# Nanobody design against ferrous iron transport protein A

The target is ferrous iron transport protein A from Eubacteriales.

Target sequence: MEHKKSLAFLPVGEKAKVLSVENSGDMKRRLQDLGVIKGTDISCILDSISGDIKVYLIRGAYIAIRKSDAELIFLK

Starting nanobody, numbered sequentially along the chain: QVKLQESGGGLVQPGESLTLSCAVSVRIDTIIRLGWYRQAPGKQREMVASINVVGSTDYLDSVKGRFTVSRDNTKNTVKLQMNSLKPEDTAIYYCNAEENFVWGRNDYWGQGTQVTVSS

Backbone model:
């Protein structure tokens, strides 16, 4: 059984493709509007000093995502 | 609410240097773009220099090679080093911060600091 990796644990400097977005409600809708969908390439750019936010590069835009939200975005 | 406070403006002679500083009320390490705009009387506000979350910079053509923007994430400050100042650089200079969070985008502006280069 393969353990799914979430975007929250993608190391700084690494790139991955989205497998699924399992956030619900308004957050899933917001992620879809930003282009976070199956097959999207996402690069992890930095961790915040506080450790609760990471910055990603998604479709040419830098986007800050809370780790709790990124935990539900799964990677191939 | 992000608050920005500029300092370092003043009156100088052509060819002299000034350093502008912008204190930001929150941590800036995740702010995707920080920068400086200027507005001379009767003109539209224009971007002078910006620095993004990974340290990449962009400059107005007329200031390239003379101005340097930097960010200090530990002190939560943005600086603009202005060398070889010219009368056409006279303006009010504004600090700007762009947030781009999954839950929303925001732009913040300081009140501005006057830079005057005498002729």

All structures and all gains or losses in binding described here are computational predictions, with no measurement to confirm them.

1. D29G removes a side chain from the binder's CDR1. The aspartate rests against target loop residues S48 and I49 and hydrogen bonds to the I49 backbone. The mutant ranks far worse than the starting design, which remains the baseline. It cannot be placed reliably on the target, so its contacts are unknown. Glycine may both remove an anchor and make CDR1 too flexible to hold its shape.

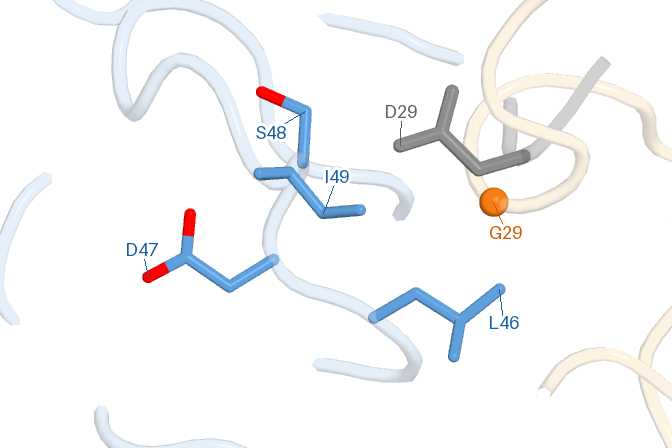
D29G is shown with target residues L46, D47, S48 and I49, with the old side chain in gray, the new residue in orange and the target residues in blue. Only one of the repeated predictions is pictured each time, with dashes for its possible hydrogen bonds; the description keeps to bonds found in a majority of the models.

2. N52D puts a negative charge in CDR2, where the asparagine only grazes target Y62. Predicted affinity increases, and this mutant becomes the baseline. D52 is just as marginal a neighbor of Y62, so the contacts do not explain the gain. Since the two side chains have nearly the same shape, an electrostatic effect or a change in how CDR2 is held is plausible.

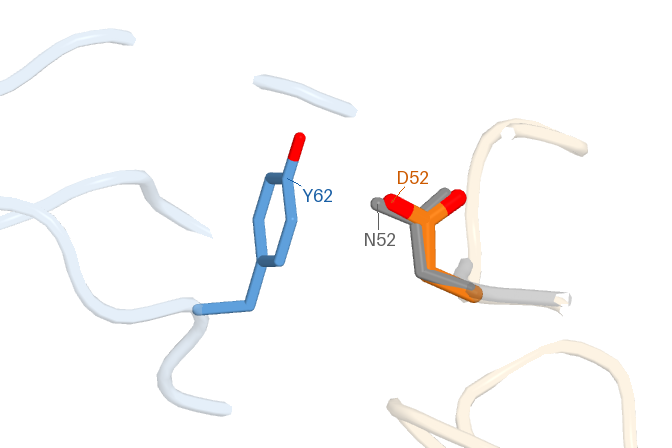
N52D is shown beside target Y62.

3. D29V substitutes a branched hydrophobic residue for the aspartate, which in this baseline touches target I49 and hydrogen bonds to its backbone. The predicted effect is negative, and D29 stays. Valine lies against target S48 and makes no such bond. Binder T30 also shifts from target S48 and V55 to I53 and A64, while binder V102 loses target L31 and gains a backbone hydrogen bond to target R30. Nonpolar contact seems a poor substitute for the polar link to this loop.

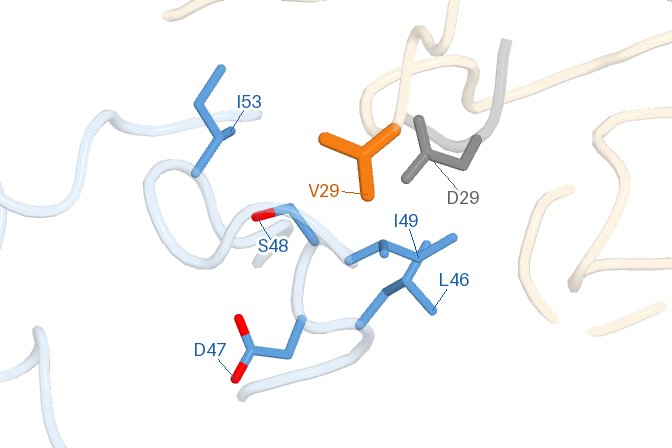
D29V is shown with target residues L46 to I49 and I53.

4. V102F enlarges a CDR3 residue that sits among target M27, L31, L34 and I65 and forms a backbone-to-backbone hydrogen bond with A64. The change is predicted to destabilize the complex and is dropped. Phenylalanine keeps all of these interactions and also reaches target D69. The ring may crowd this hydrophobic site between helix and strand, and an acidic neighbor would offer it little in return.

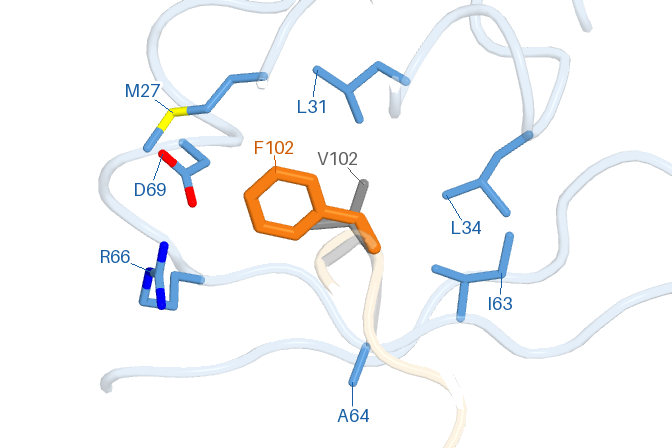
V102F is shown among target residues including M27, L31, L34, A64 and D69.

5. T30W+D52M alters CDR1 and CDR2 together. Binder T30 contacts target S48 and V55, while D52 lies at the fringe of target Y62. This mutant ranks worse, and neither change is kept. W30 touches S48 and I53 but not V55, and M52 settles against Y62. Elsewhere, binder I32 gains target V55, binder V53 loses target L46, and binder W103 trades target R66 for D26. The bulky tryptophan may displace the binder, or losing the favorable D52 may be responsible; the pair cannot separate these explanations.

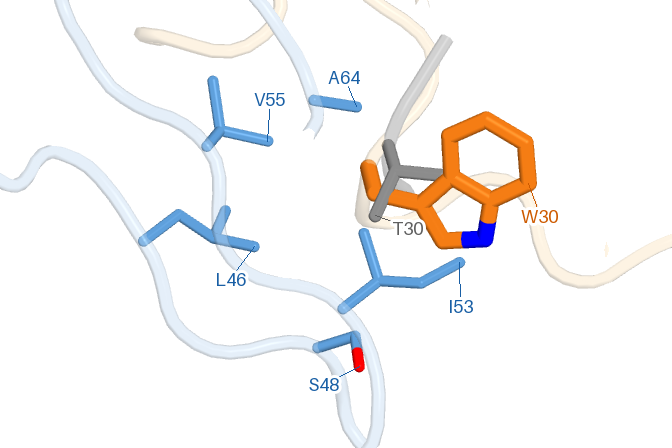
T30W is shown with target L46, S48, I53, V55 and A64.

6. N100I replaces a CDR3 asparagine that hydrogen bonds to the backbone of target Y62 and pairs its own backbone with that of A64. Predicted affinity decreases, so the baseline stands. Isoleucine preserves the A64 pairing but loses the Y62 bond. Contacts gained by binder T30 with target I53, and by binder I32 and V53 with target V55, do not compensate. A hydrophobic side chain probably suits the polar backbone of this strand poorly.

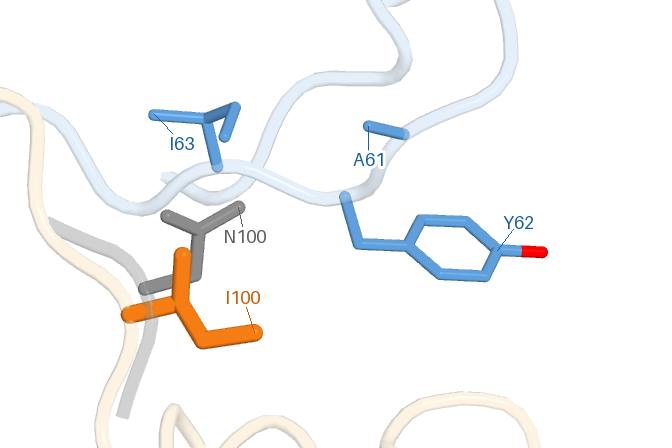
N100I is shown next to target A61, Y62 and I63.

7. T30V+W103F changes a threonine lying against target S48 and V55, and a CDR3 tryptophan that touches target R66 and makes a backbone hydrogen bond to target R30. The pair is predicted to be advantageous and joins N52D in the baseline. Binder V30 keeps the threonine's partners and adds target I53, while F103 lies against the target helix at D26, M27 and R30. Binder V102 now touches R30 and makes a backbone hydrogen bond to it, although its A64 bond goes, as does the contact of binder V53 with target L46. Swapping a hydroxyl for a methyl plausibly suits the hydrophobic strand surface, and the smaller ring may fit the helix better, but neither change can be credited alone.

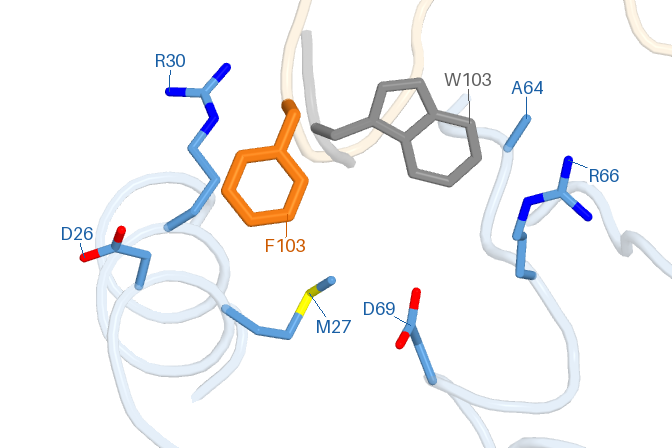
W103F is shown with target residues including D26, M27, R30 and R66.

8. V30I+F101G lengthens the valine that touches target S48, I53 and V55 and removes a CDR3 ring that covers target I53 and A64. The result ranks worse than the baseline and is set aside. I30 has the same partners as valine, whereas G101 only brushes target I63 and A64. Lost aromatic packing and a looser CDR3 are the likelier causes, though a cost from isoleucine cannot be excluded.

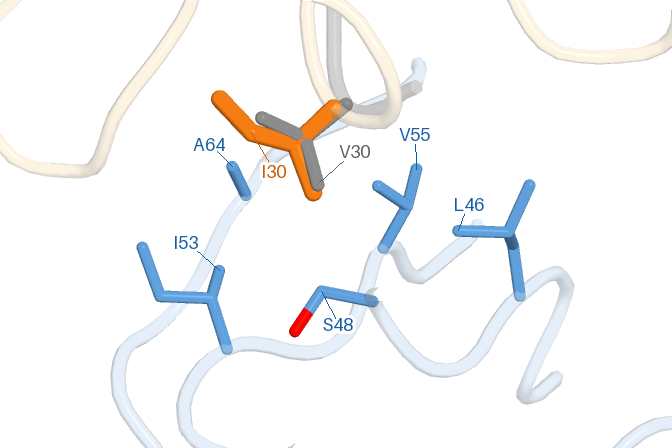
V30I is shown with target L46, S48, I53, V55 and A64.

9. F103M exchanges the ring resting on target D26, M27 and R30 for an unbranched side chain. It is predicted to stabilize the complex and is carried forward. Methionine touches the same helix residues, and binder V102 recovers its backbone hydrogen bond with target A64. The flexible side chain may let CDR3 cover the helix while staying aligned with the neighboring strand.

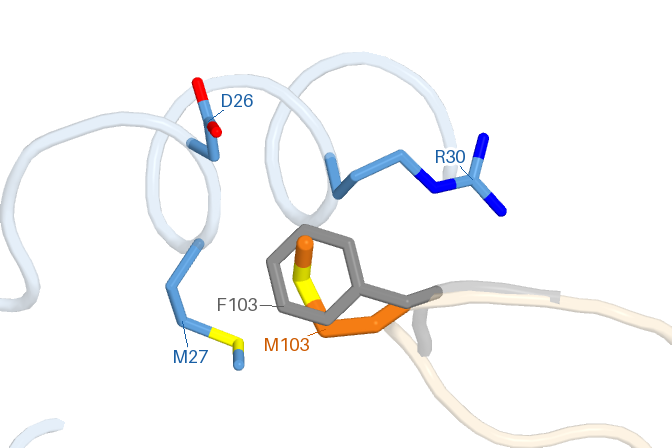
F103M is shown against target D26, M27 and R30.

10. D29S puts a shorter, neutral polar residue in place of the aspartate that contacts target S48 and I49 and bonds to the I49 backbone. The predicted effect is strongly negative, and the baseline keeps D29. Serine makes only glancing contact with target L46, S48 and V55, and the hydrogen bond is gone. Taken with the glycine and valine mutants, this suggests that the loop calls for aspartate's reach or charge, and that polarity alone is insufficient.

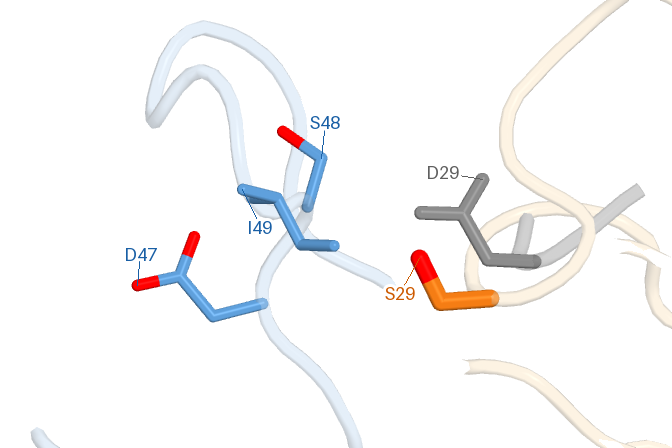
D29S is shown beside target D47, S48 and I49.

11. V53A+V102A trims two binder valines. V53 in CDR2 contacts target V55 and Y62, while V102 contacts target M27, R30, L31, L34 and I65 and has backbone hydrogen bonds to R30 and A64. Predicted affinity decreases sharply, so both valines stay. A102 keeps the hydrogen bonds but loses the packing, and A53 merely skims target L46, although binder D52 now rests on Y62. Backbone bonds apparently cannot make up for lost hydrophobic contact, but each change's share of the cost is unknown.

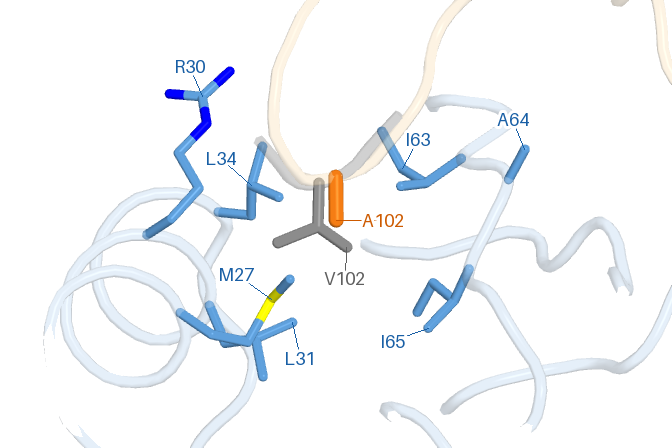
V102A is shown among target residues including M27, R30, L31, L34 and I65.

12. V53N introduces an amide where the binder's valine meets target V55 and Y62. The mutant ranks far worse and is discarded. No dependable binding arrangement emerges from which to read new contacts. A likely explanation is that asparagine would have to shed water to lie on a largely nonpolar patch, with few hydrogen bonds in return.

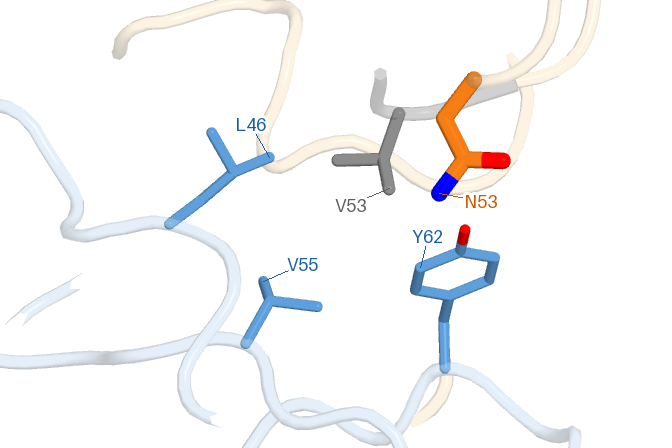
V53N is shown with target L46, V55 and Y62.

13. N100R places a long, positively charged side chain at the position that bonds to the backbones of target Y62 and A64. The change is predicted to be tolerated, ranking about level with the baseline, which retains N100. Arginine loses the Y62 bond, keeps the A64 pairing and lies along target I63, while binder V102 loses its own bond to A64. The Y62 bond thus appears replaceable, perhaps because arginine's stem supplies packing while its charged tip stays in water.

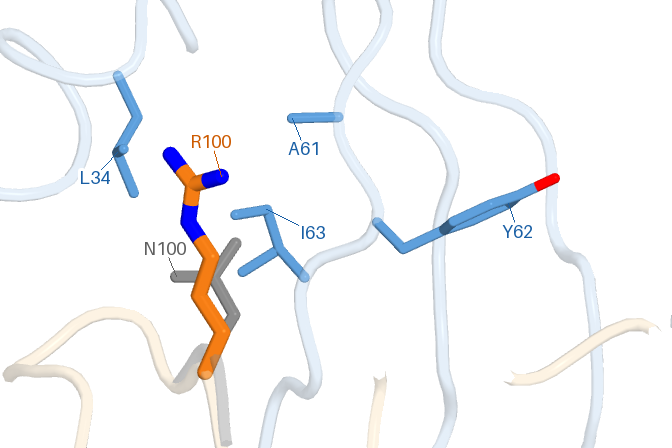
N100R is shown with target L34, A61, Y62 and I63.

14. D52N+M103W restores two starting residues, replacing the aspartate at the edge of target Y62 and the methionine on target D26, M27 and R30. The combination is predicted to be damaging and is not adopted. N52 remains peripheral. W103 gives up the helix packing for target I65 and R66 and makes a backbone hydrogen bond to R30, while binder V102 loses both its bond and its contact with R30. This agrees with the earlier gains at these positions, and either reversal could contribute.

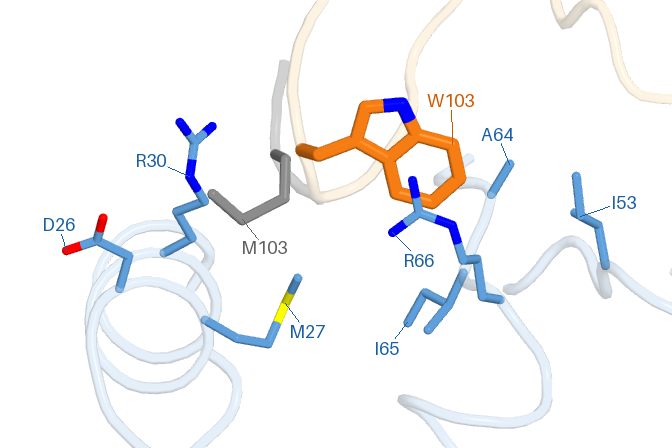
M103W is shown with target residues including D26, M27, R30, I65 and R66.

15. N100L swaps in a nonpolar residue of similar shape for the asparagine bonded to the backbones of target Y62 and A64. The mutant ranks far worse, leaving the baseline unchanged. Leucine retains only the backbone pairing with A64. Isoleucine, leucine and arginine all forfeit the Y62 bond, but only arginine offers a polar end and new contact with target I63, which may be why it alone is tolerated.

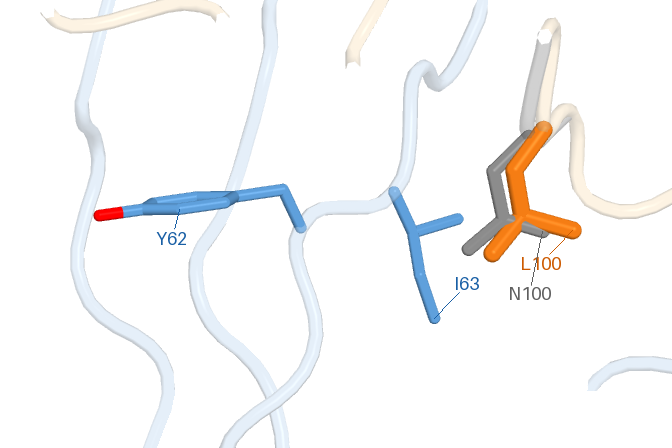
N100L is shown beside target Y62 and I63.

16. D52F+F101V adds a ring where the aspartate lightly meets target Y62 and removes the one covering target I53 and A64. The pair is predicted to destabilize the complex severely and is dropped. F52 finds no consistent partner, and V101 scarcely reaches target I63 and A64. Binder V102 loses its A64 bond, and binder R27 comes close to the similarly charged target R66. Reduced packing at 101, the loss of D52 and charge repulsion may all play a part.

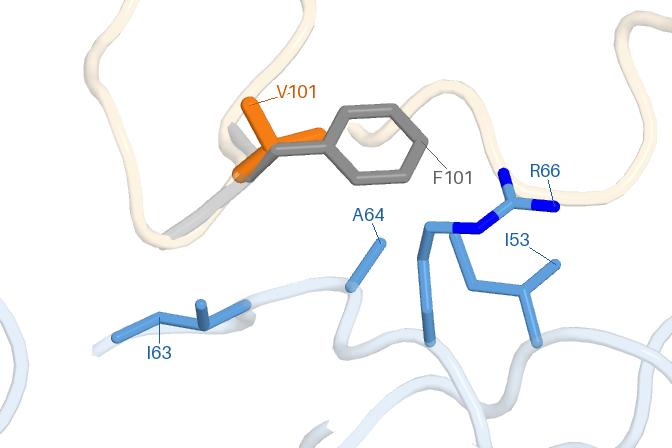
F101V is shown with target I53, I63, A64 and R66.

The best design is mutant 9, which carries T30V+N52D+W103M relative to the start. It ranks far better than the starting nanobody, and its interface is predicted with confidence.

Final sequence: QVKLQESGGGLVQPGESLTLSCAVSVRIDVIIRLGWYRQAPGKQREMVASIDVVGSTDYLDSVKGRFTVSRDNTKNTVKLQMNSLKPEDTAIYYCNAEENFVMGRNDYWGQGTQVTVSS

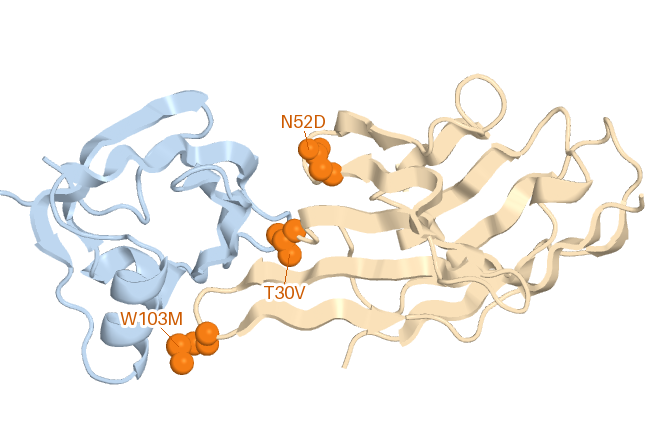
The final complex is shown with the target in pale blue, the binder in pale orange and the side chains from T30V+N52D+W103M as orange spheres.

The predictions favor a binder whose CDR3 pairs with the target backbone at A64, through N100 and V102, and packs against the surrounding surface. Position 102 suits a medium hydrophobic residue between the target helix and I65: valine is preferred to phenylalanine, and alanine loses the packing. At 103, flexible methionine against target D26, M27 and R30 is favored over aromatic rings. Position 100 prefers asparagine and accepts arginine. F101 is worth keeping over target I53 and A64, although its replacements appear only in paired changes.

In CDR1, the predictions favor aspartate at 29, bonded to the target I49 backbone, with binder R27 bonding to target S50 nearby. Valine at 30 fits against target I53 and V55, though its benefit is not isolated. In CDR2, position 53 calls for a hydrophobic residue on target V55 and Y62, and binder I32 and V54 also touch that tyrosine. Aspartate is favored at 52 despite minimal contact. The changes to avoid, on these predictions, are replacing D29, making V53 polar, putting a branched hydrophobic residue at 100, enlarging V102, and trimming the hydrophobic side chains at 53, 101 and 102.